# Editing a minibinder against a bacterial DUF1491 family protein

The site on this bacterial DUF1491 family protein posed a mixed chemical problem. Aromatic and aliphatic side chains lay among charged residues and a loop with exposed backbone groups. A binder to such a surface must shield the nonpolar parts from water while supplying partners for any polar groups it buries.

Target sequence: MSDRLPVHIQIDAVLKKCTESGVFFYVPQRGDPHTGTILLKVSDTKGQCKLLSQMRDMDDNLTWFNVLGADIVADADADSYITQSKNIDPDQWIIEIEDASLQNPFDLG

Starting minibinder, 67 residues: NNKPIYKRFEFEGRIYSLKIVQEGDEYLADVQSADDILREGTIFRLDKAPEDVTDEDIEDLIREFNQ

Predicted starting complex, target first:
């Protein structure tokens, strides 16, 4: 049942916790509220970040993968990818978060 | 070659996310509610560079955003 919720409900729940914890976020693009995918940048504010996308794994569970193939990438490379993604997929949610630990707030365990 | 300035700004008990940037010949501020992610942000044109924007300027933008 939870895997079938509109994606905006998942995003709202996670970002509300970010707000409550004082974690900064910015939303470059609001995608389709029901079926949009999530492209997430988590920046350490020192020039490095993770760039992650959500997809289903072999067991049909939602999981996160490194979009550029590396666990940690430069902000410039992530920003270039984000700019291209905005030109291609208006249904995609793009979310930027600042976290010194590079922790994915959508996948805390 | 201006880097965006990102700000988390609390005003009257609510939280906003702002991106303040120069794009070409324009200075722009995208004001977003952090409390309502479905609400589209509003892009305002500024008459000063991002580094010169004050807290009072931001408060005025938020007031306009909320009108």
């Amino acid at each position: 049942m939870s895997d079938r919720l509109p994606v905006h409900i998942q995003i709202d729940a996670v970002l509300k916790k970010c707000t409550e914890s004082g974690v900064f976020f910015y939303v470059p693009q609001r995608g389709d509220p029901h079926t949009g995918t999530i492209l997430l940048k988590v920046s350490d504010t020192k020039g490095q970040c993770k760039l992650l996308s959500q997809m289903r794994d072999m067991d049909d569970n939602l999981t996160w993968f490194n979009v550029l193939g590396a666990d940690i990438v430069a902000d410039a490379d992530a920003d270039s990818y984000i700019t291209q993604s905005k030109n291609i997929d208006p249904d995609q949610w793009i979310i930027e978060i600042e976290d010194a630990s590079l922790q994915n707030p959508f996948d805390l365990g | 070659n201006n880097k965006p300035i990102y700000k988390r700004f609390e005003f009257e008990g609510r939280i906003y996310s702002l991106k303040i940037v120069q794009e070409g010949d324009e200075y722009l501020a995208d004001v977003q509610s952090a409390d309502d992610i479905l609400r589209e942000g509003t892009i305002f044109r500024l008459d000063k560079a991002p580094e010169d924007v004050t807290d009072e300027d931001i408060e005025d933008l938020i007031r306009e955003f909320n009108q």

All structures and binding outcomes here were computed, and none was tested by experiment. Each candidate was made by editing the best binder so far, called the current lead, and was compared with it.

## Ala34→Leu + Glu40→Gln

With Ala34→Leu + Glu40→Gln, predicted binding was far weaker, and the starting design remained the current lead. In a binder loop, Ala34 had rested against target Phe25, while Glu40 grazed target Arg30. The candidate could not be placed reliably on the target. Leucine may have been too large for the space, but the edits were not tested separately.

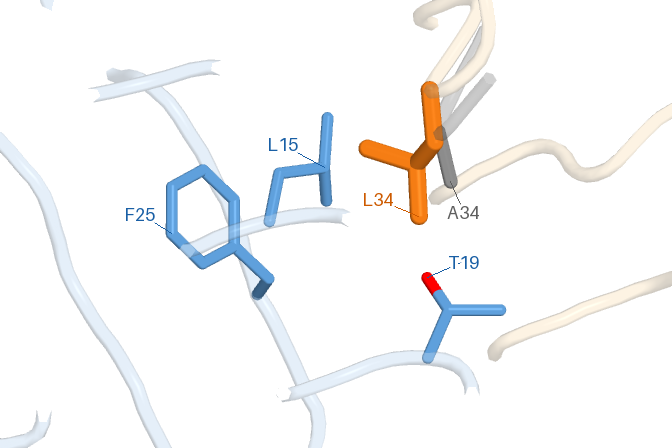
Ala34→Leu is shown with the old side chain in gray, the new one in orange, and target Leu15, Thr19 and Phe25 in blue. These views use one predicted model apiece and draw its polar contacts as dashes; the text follows the consensus of the predictions, so the two can differ.

## Leu38→Phe

Leu38→Phe was expected to enhance affinity and was carried forward. The loop leucine had lain against target His8 and Trp93; phenylalanine kept these neighbors and also reached target Asp12. Elsewhere, binder Ile37 gained contact with target Phe25, and binder Glu40 formed a salt bridge with target Arg30. A broad, flat ring probably fitted this aromatic patch better than a branched chain.

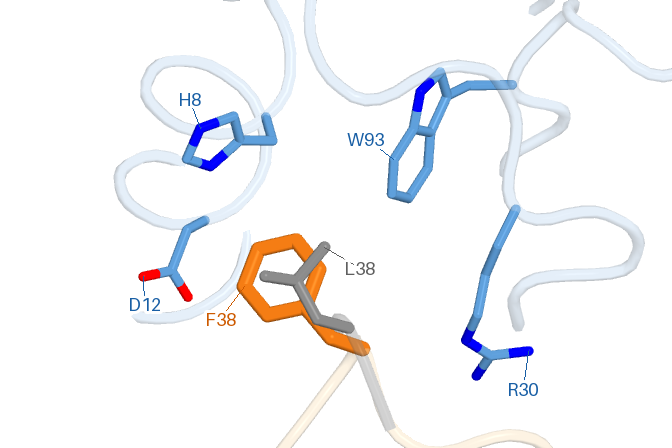
Leu38→Phe is shown with target His8, Asp12, Arg30 and Trp93.

## Ser33→Asp + Asp35→Asn

The candidate carrying Ser33→Asp + Asp35→Asn was predicted to bind more tightly and became the current lead. Binder position 33, in the third strand, had no lasting target contact before or after, and loop position 35 still only brushed target Thr19. The pair moved a negative charge along the chain, but the contacts did not explain the gain.

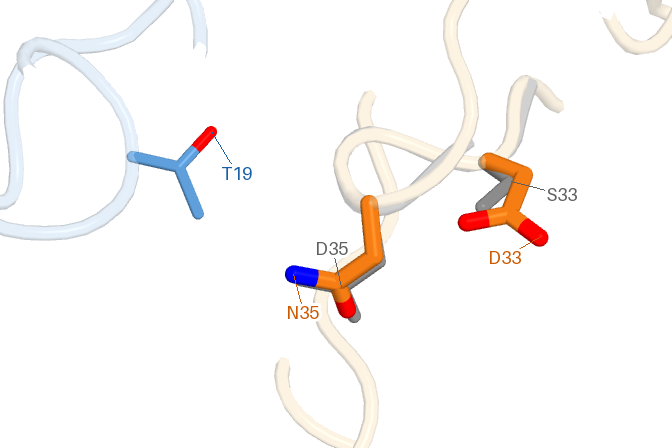
Ser33→Asp and Asp35→Asn are shown with target Thr19.

## Leu28→Phe + Thr42→Leu

Leu28→Phe + Thr42→Leu left predicted binding about the same, and the pair was not kept. These positions, in the binder's third and fourth strands, made no persistent contact with the target, even with larger side chains.

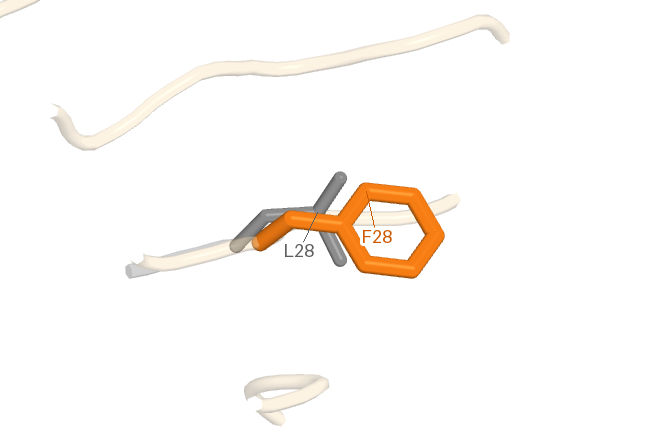
Leu28→Phe is shown with no target residue close enough to draw.

## Lys19→Gly + Gln32→Val

Lys19→Gly + Gln32→Val made the candidate far less likely to bind, by the model, and it was set aside. Both binder strand residues had leaned on target Tyr26, and Gln32 had also touched target Val27 and hydrogen-bonded to its backbone. No dependable arrangement of the complex emerged afterward. Glycine offers no side chain for packing and valine's cannot hydrogen-bond, so either loss could have mattered.

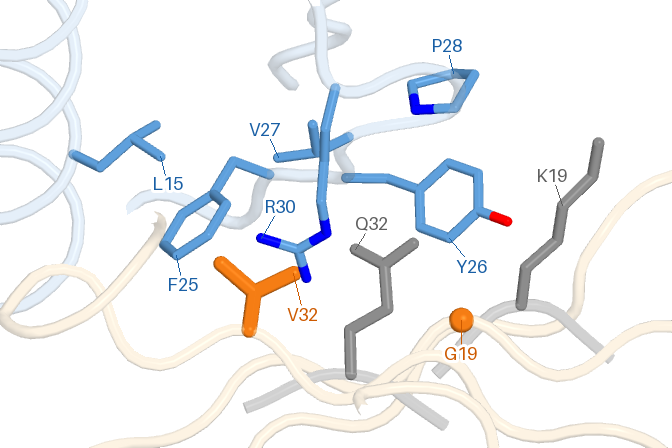
Lys19→Gly and Gln32→Val are shown with target residues including Phe25, Tyr26 and Val27.

## Lys3→Pro

After Lys3→Pro, expected affinity was essentially unchanged, so the current lead stood. Neither residue engaged the target steadily from this loop near the binder's amino terminus, which apparently tolerated proline's restricted backbone.

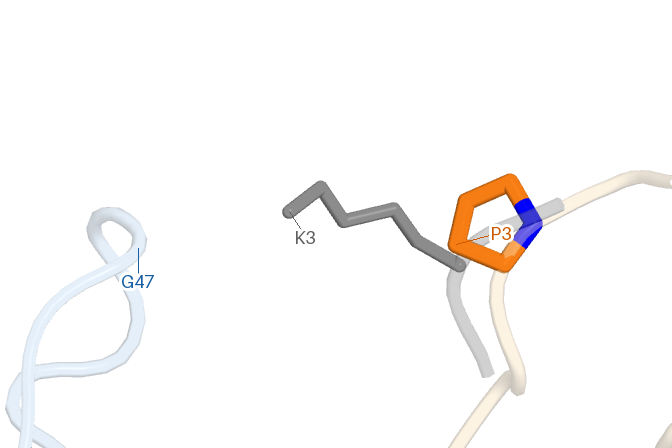
Lys3→Pro is shown with target Gly47.

## Asp47→Lys + Leu61→Ala

Asp47→Lys + Leu61→Ala was expected to reduce affinity and was dropped. Neither binder loop position 47 nor helix position 61 had a stable target contact in either design, so the interface offered no explanation. The charge reversal or the smaller helix side chain may have disturbed the binder's own fold.

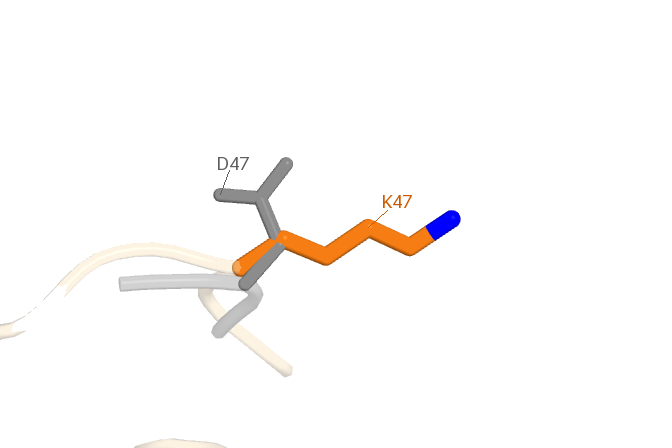
Asp47→Lys is shown with no target residue near enough to include.

## Ile15→Val + Ile43→Val

With Ile15→Val + Ile43→Val, the candidate was about as likely to bind, by the model, and was not adopted. In the binder's second strand, Val15 met target Thr19 as isoleucine had, suggesting that the extra carbon was dispensable. Binder position 43, in the fourth strand, stayed out of regular contact.

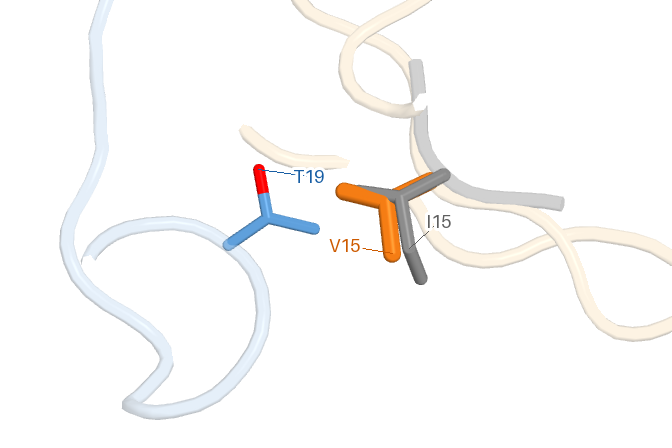
Ile15→Val is shown with target Thr19.

## Asp30→Asn + Glu40→Met

Predicted binding was weaker with Asp30→Asn + Glu40→Met, and neither edit was kept. In the binder's third strand, Asn30 still lay against target Tyr26 but lacked aspartate's hydrogen bond to it. Binder Met40 lost the glutamate's marginal contact with target Arg30. A carboxylate generally accepts a tyrosine hydroxyl's hydrogen bond more strongly than an amide does, which may explain part of the decline, although both edits removed negative charge.

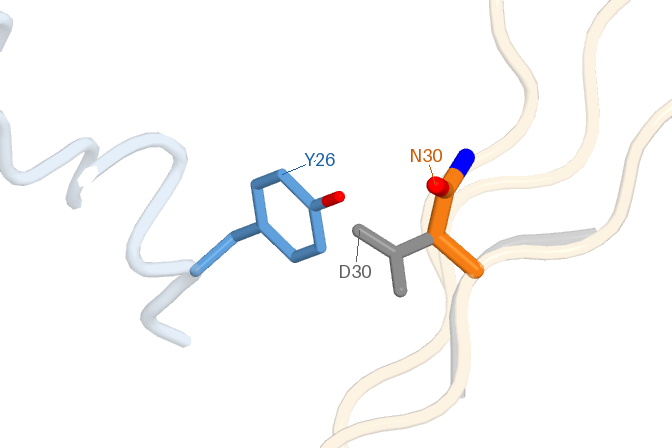
Asp30→Asn is shown with target Tyr26.

## Lys19→Ser + Glu40→Ile

The Lys19→Ser + Glu40→Ile candidate was predicted to bind more weakly, leaving the current lead in place. Binder Ser19 still touched target Tyr26, and binder position 40 still skimmed target Arg30. Farther away, binder Phe38 lost contact with target Trp93, while binder Lys3 gained a salt bridge to target Asp75 and binder Tyr6 reached target Glu96. These additions may not have offset poorer packing around the target's aromatic rings.

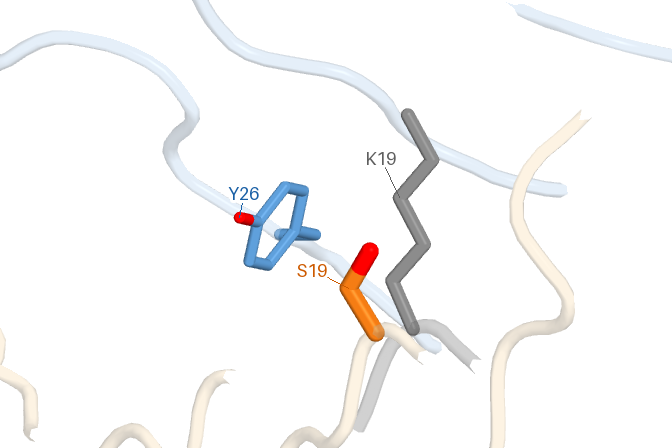
Lys19→Ser is shown with target Tyr26.

## Leu18→Trp + Asn35→Gln

Leu18→Trp + Asn35→Gln was expected to reduce affinity greatly and was discarded. Binder positions 18 and 35 remained at the fringes of target Phe24 and Thr19, respectively. Binder Tyr6 even gained contact with target Glu98, and binder Lys19 a salt bridge to target Glu96, so the contacts left the loss unexplained. The bulky tryptophan may have strained the second strand, but its effect was not isolated.

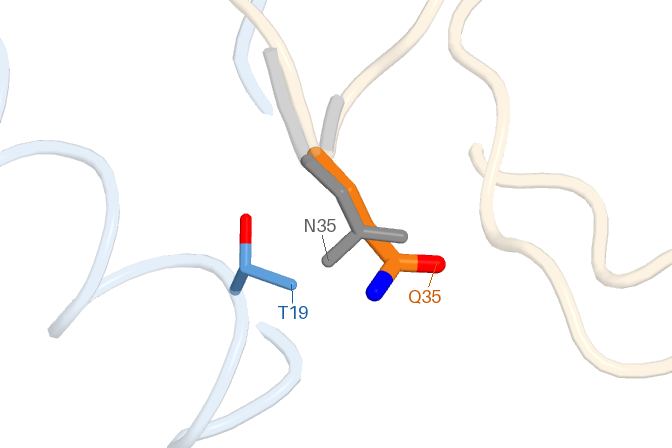
Asn35→Gln is shown with target Thr19.

## Asn2→Pro + Val21→Glu

With Asn2→Pro + Val21→Glu, predicted binding was stronger, and this candidate became the current lead. Neither binder position, in the opening loop and second strand respectively, held a target contact before or after. Binder Ile37 lost its contact with target Asp12, which gave no evident reason for a gain. An indirect effect on conformation or charge was possible.

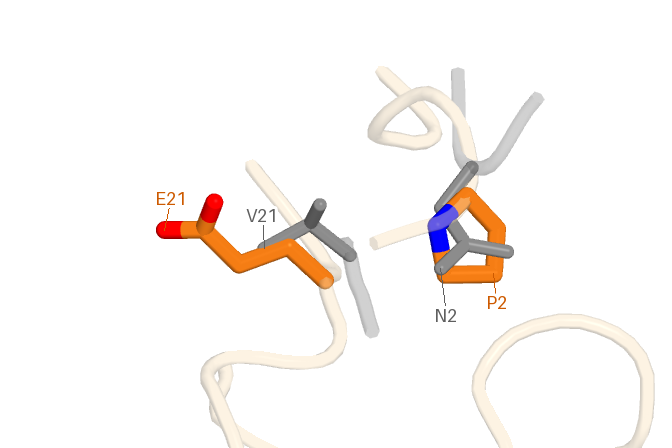
Asn2→Pro and Val21→Glu are shown with no target residue close enough to draw.

## Ala34→Val + Arg39→Phe

The candidate with Ala34→Val + Arg39→Phe was far less likely to bind, by the model, and was not retained. Binder Val34 stayed against target Phe25 but lost alanine's backbone hydrogen bond to target Thr19. Binder Phe39 likewise lost the bond from arginine's backbone to target Arg30. Binder Arg8 no longer bonded to the backbone of target Thr19, and binder Ile15 and Ile37 parted from target Thr19 and Ile11, respectively. When side-chain edits break backbone bonds, the chain has probably shifted, and either edit could have moved this loop.

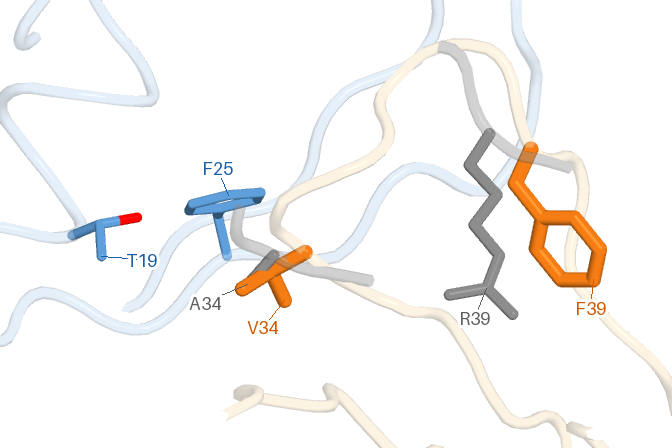
Ala34→Val and Arg39→Phe are shown with target Thr19 and Phe25.

## Ser17→Gln + Lys19→Asp

Ser17→Gln + Lys19→Asp gave much weaker predicted binding, so the current lead was unchanged. In the binder's second strand, Ser17 had sat against target Phe24 and hydrogen-bonded to the backbone of target Phe25, while Lys19 lay against target Tyr26. The candidate's position on the target was too uncertain to assign contacts. Glutamine was perhaps too long for serine's close approach, and aspartate lacks lysine's long hydrocarbon stem.

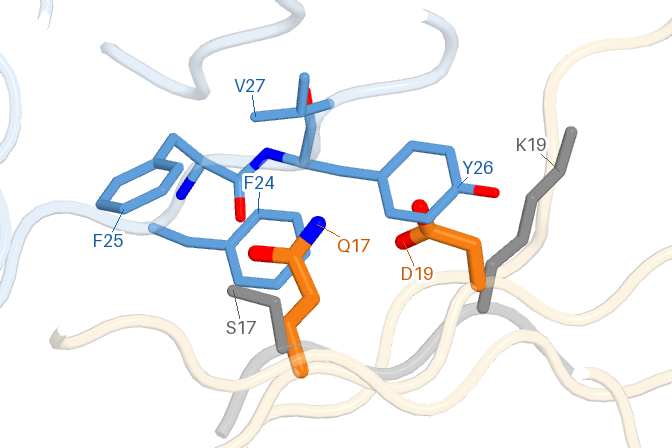
Ser17→Gln and Lys19→Asp are laid onto the earlier design's pose, with target Phe24, Phe25, Tyr26 and Val27.

## Lys7→Glu

Lys7→Glu was expected to leave affinity much as it was and was not carried forward. Both side chains made only glancing contact with target Phe24 from the binder's first strand, which probably explains why reversing the charge mattered little.

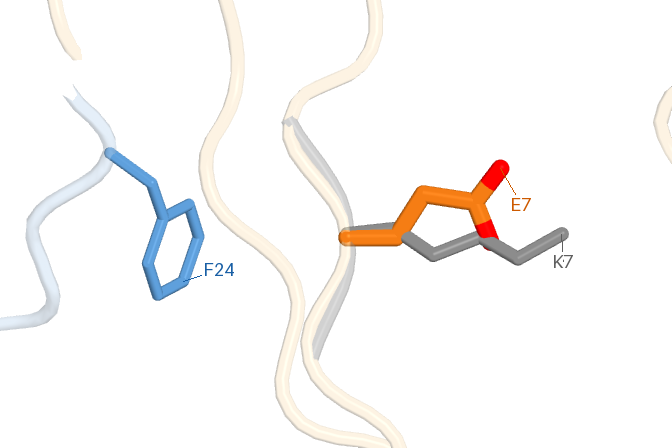
Lys7→Glu is shown with target Phe24.

## Arg8→Lys

The Arg8→Lys candidate was predicted to bind about as tightly as the current lead and did not replace it. In the binder's first strand, arginine had contacted target Gly22 and Phe24 and hydrogen-bonded to the backbone of target Thr19. Lysine kept the Phe24 contact and bonded to the Gly22 backbone instead, while binder Ile15 lost touch with target Thr19. One long, positively charged donor apparently could stand in for another.

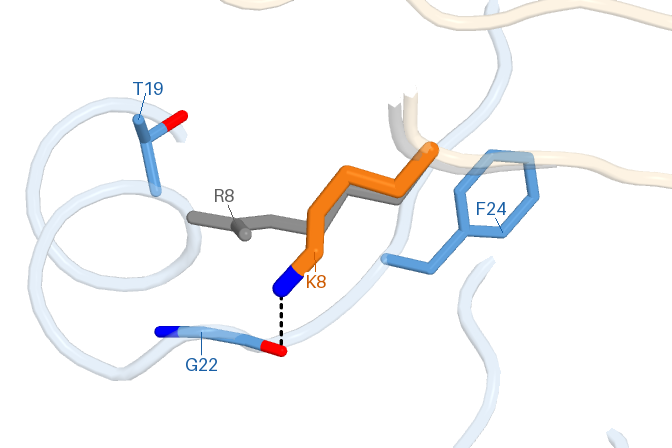
Arg8→Lys is shown with target Thr19, Gly22 and Phe24.

## Asn2→Pro + Val21→Glu + Ser33→Asp + Asp35→Asn + Leu38→Phe

The best design overall carried these five edits and was predicted to bind far more tightly than the starting minibinder, with a confidently modelled interface.

Final sequence: NPKPIYKRFEFEGRIYSLKIEQEGDEYLADVQDANDIFREGTIFRLDKAPEDVTDEDIEDLIREFNQ

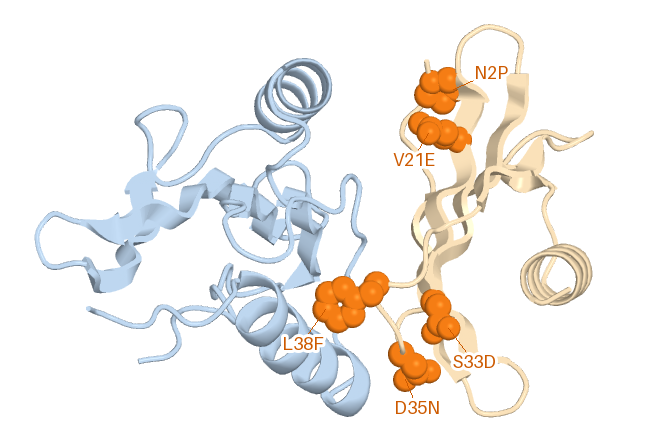
The final complex is shown with the target in pale blue, the binder in pale orange, and side chains that differ from the start as orange spheres.

The predictions favored a binder sheet covering the target loop from Phe24 to Val27. Binder Tyr6 supplied a ring against target Phe24 and Tyr26, plus a hydrogen bond to target Glu96. The binder's small Ser17, its Gln32 amide and an arginine or lysine at position 8 bonded to target backbone. Its long Lys19 and its Asp30 carboxylate engaged target Tyr26, while isoleucine or valine served at binder position 15.

In the binder loop, the predictions favored a small Ala34 against target Phe25, an aliphatic Ile37 among target Ile11, Leu15 and Phe25, and an aromatic Phe38 beside target His8 and Trp93. The backbone of binder residues 34, 37 and 39 tied this loop to target Thr19 and Arg30.

They disfavored candidates that enlarged binder positions 17, 18 or 34, shortened Lys19, or replaced Asp30, Gln32, Arg39 or Glu40, although each warning came from paired edits. Pairs away from the interface also moved predicted binding in both directions. Overall, the modelled target preferred close packing on its aromatic rings, with the surrounding backbone hydrogen bonds left intact.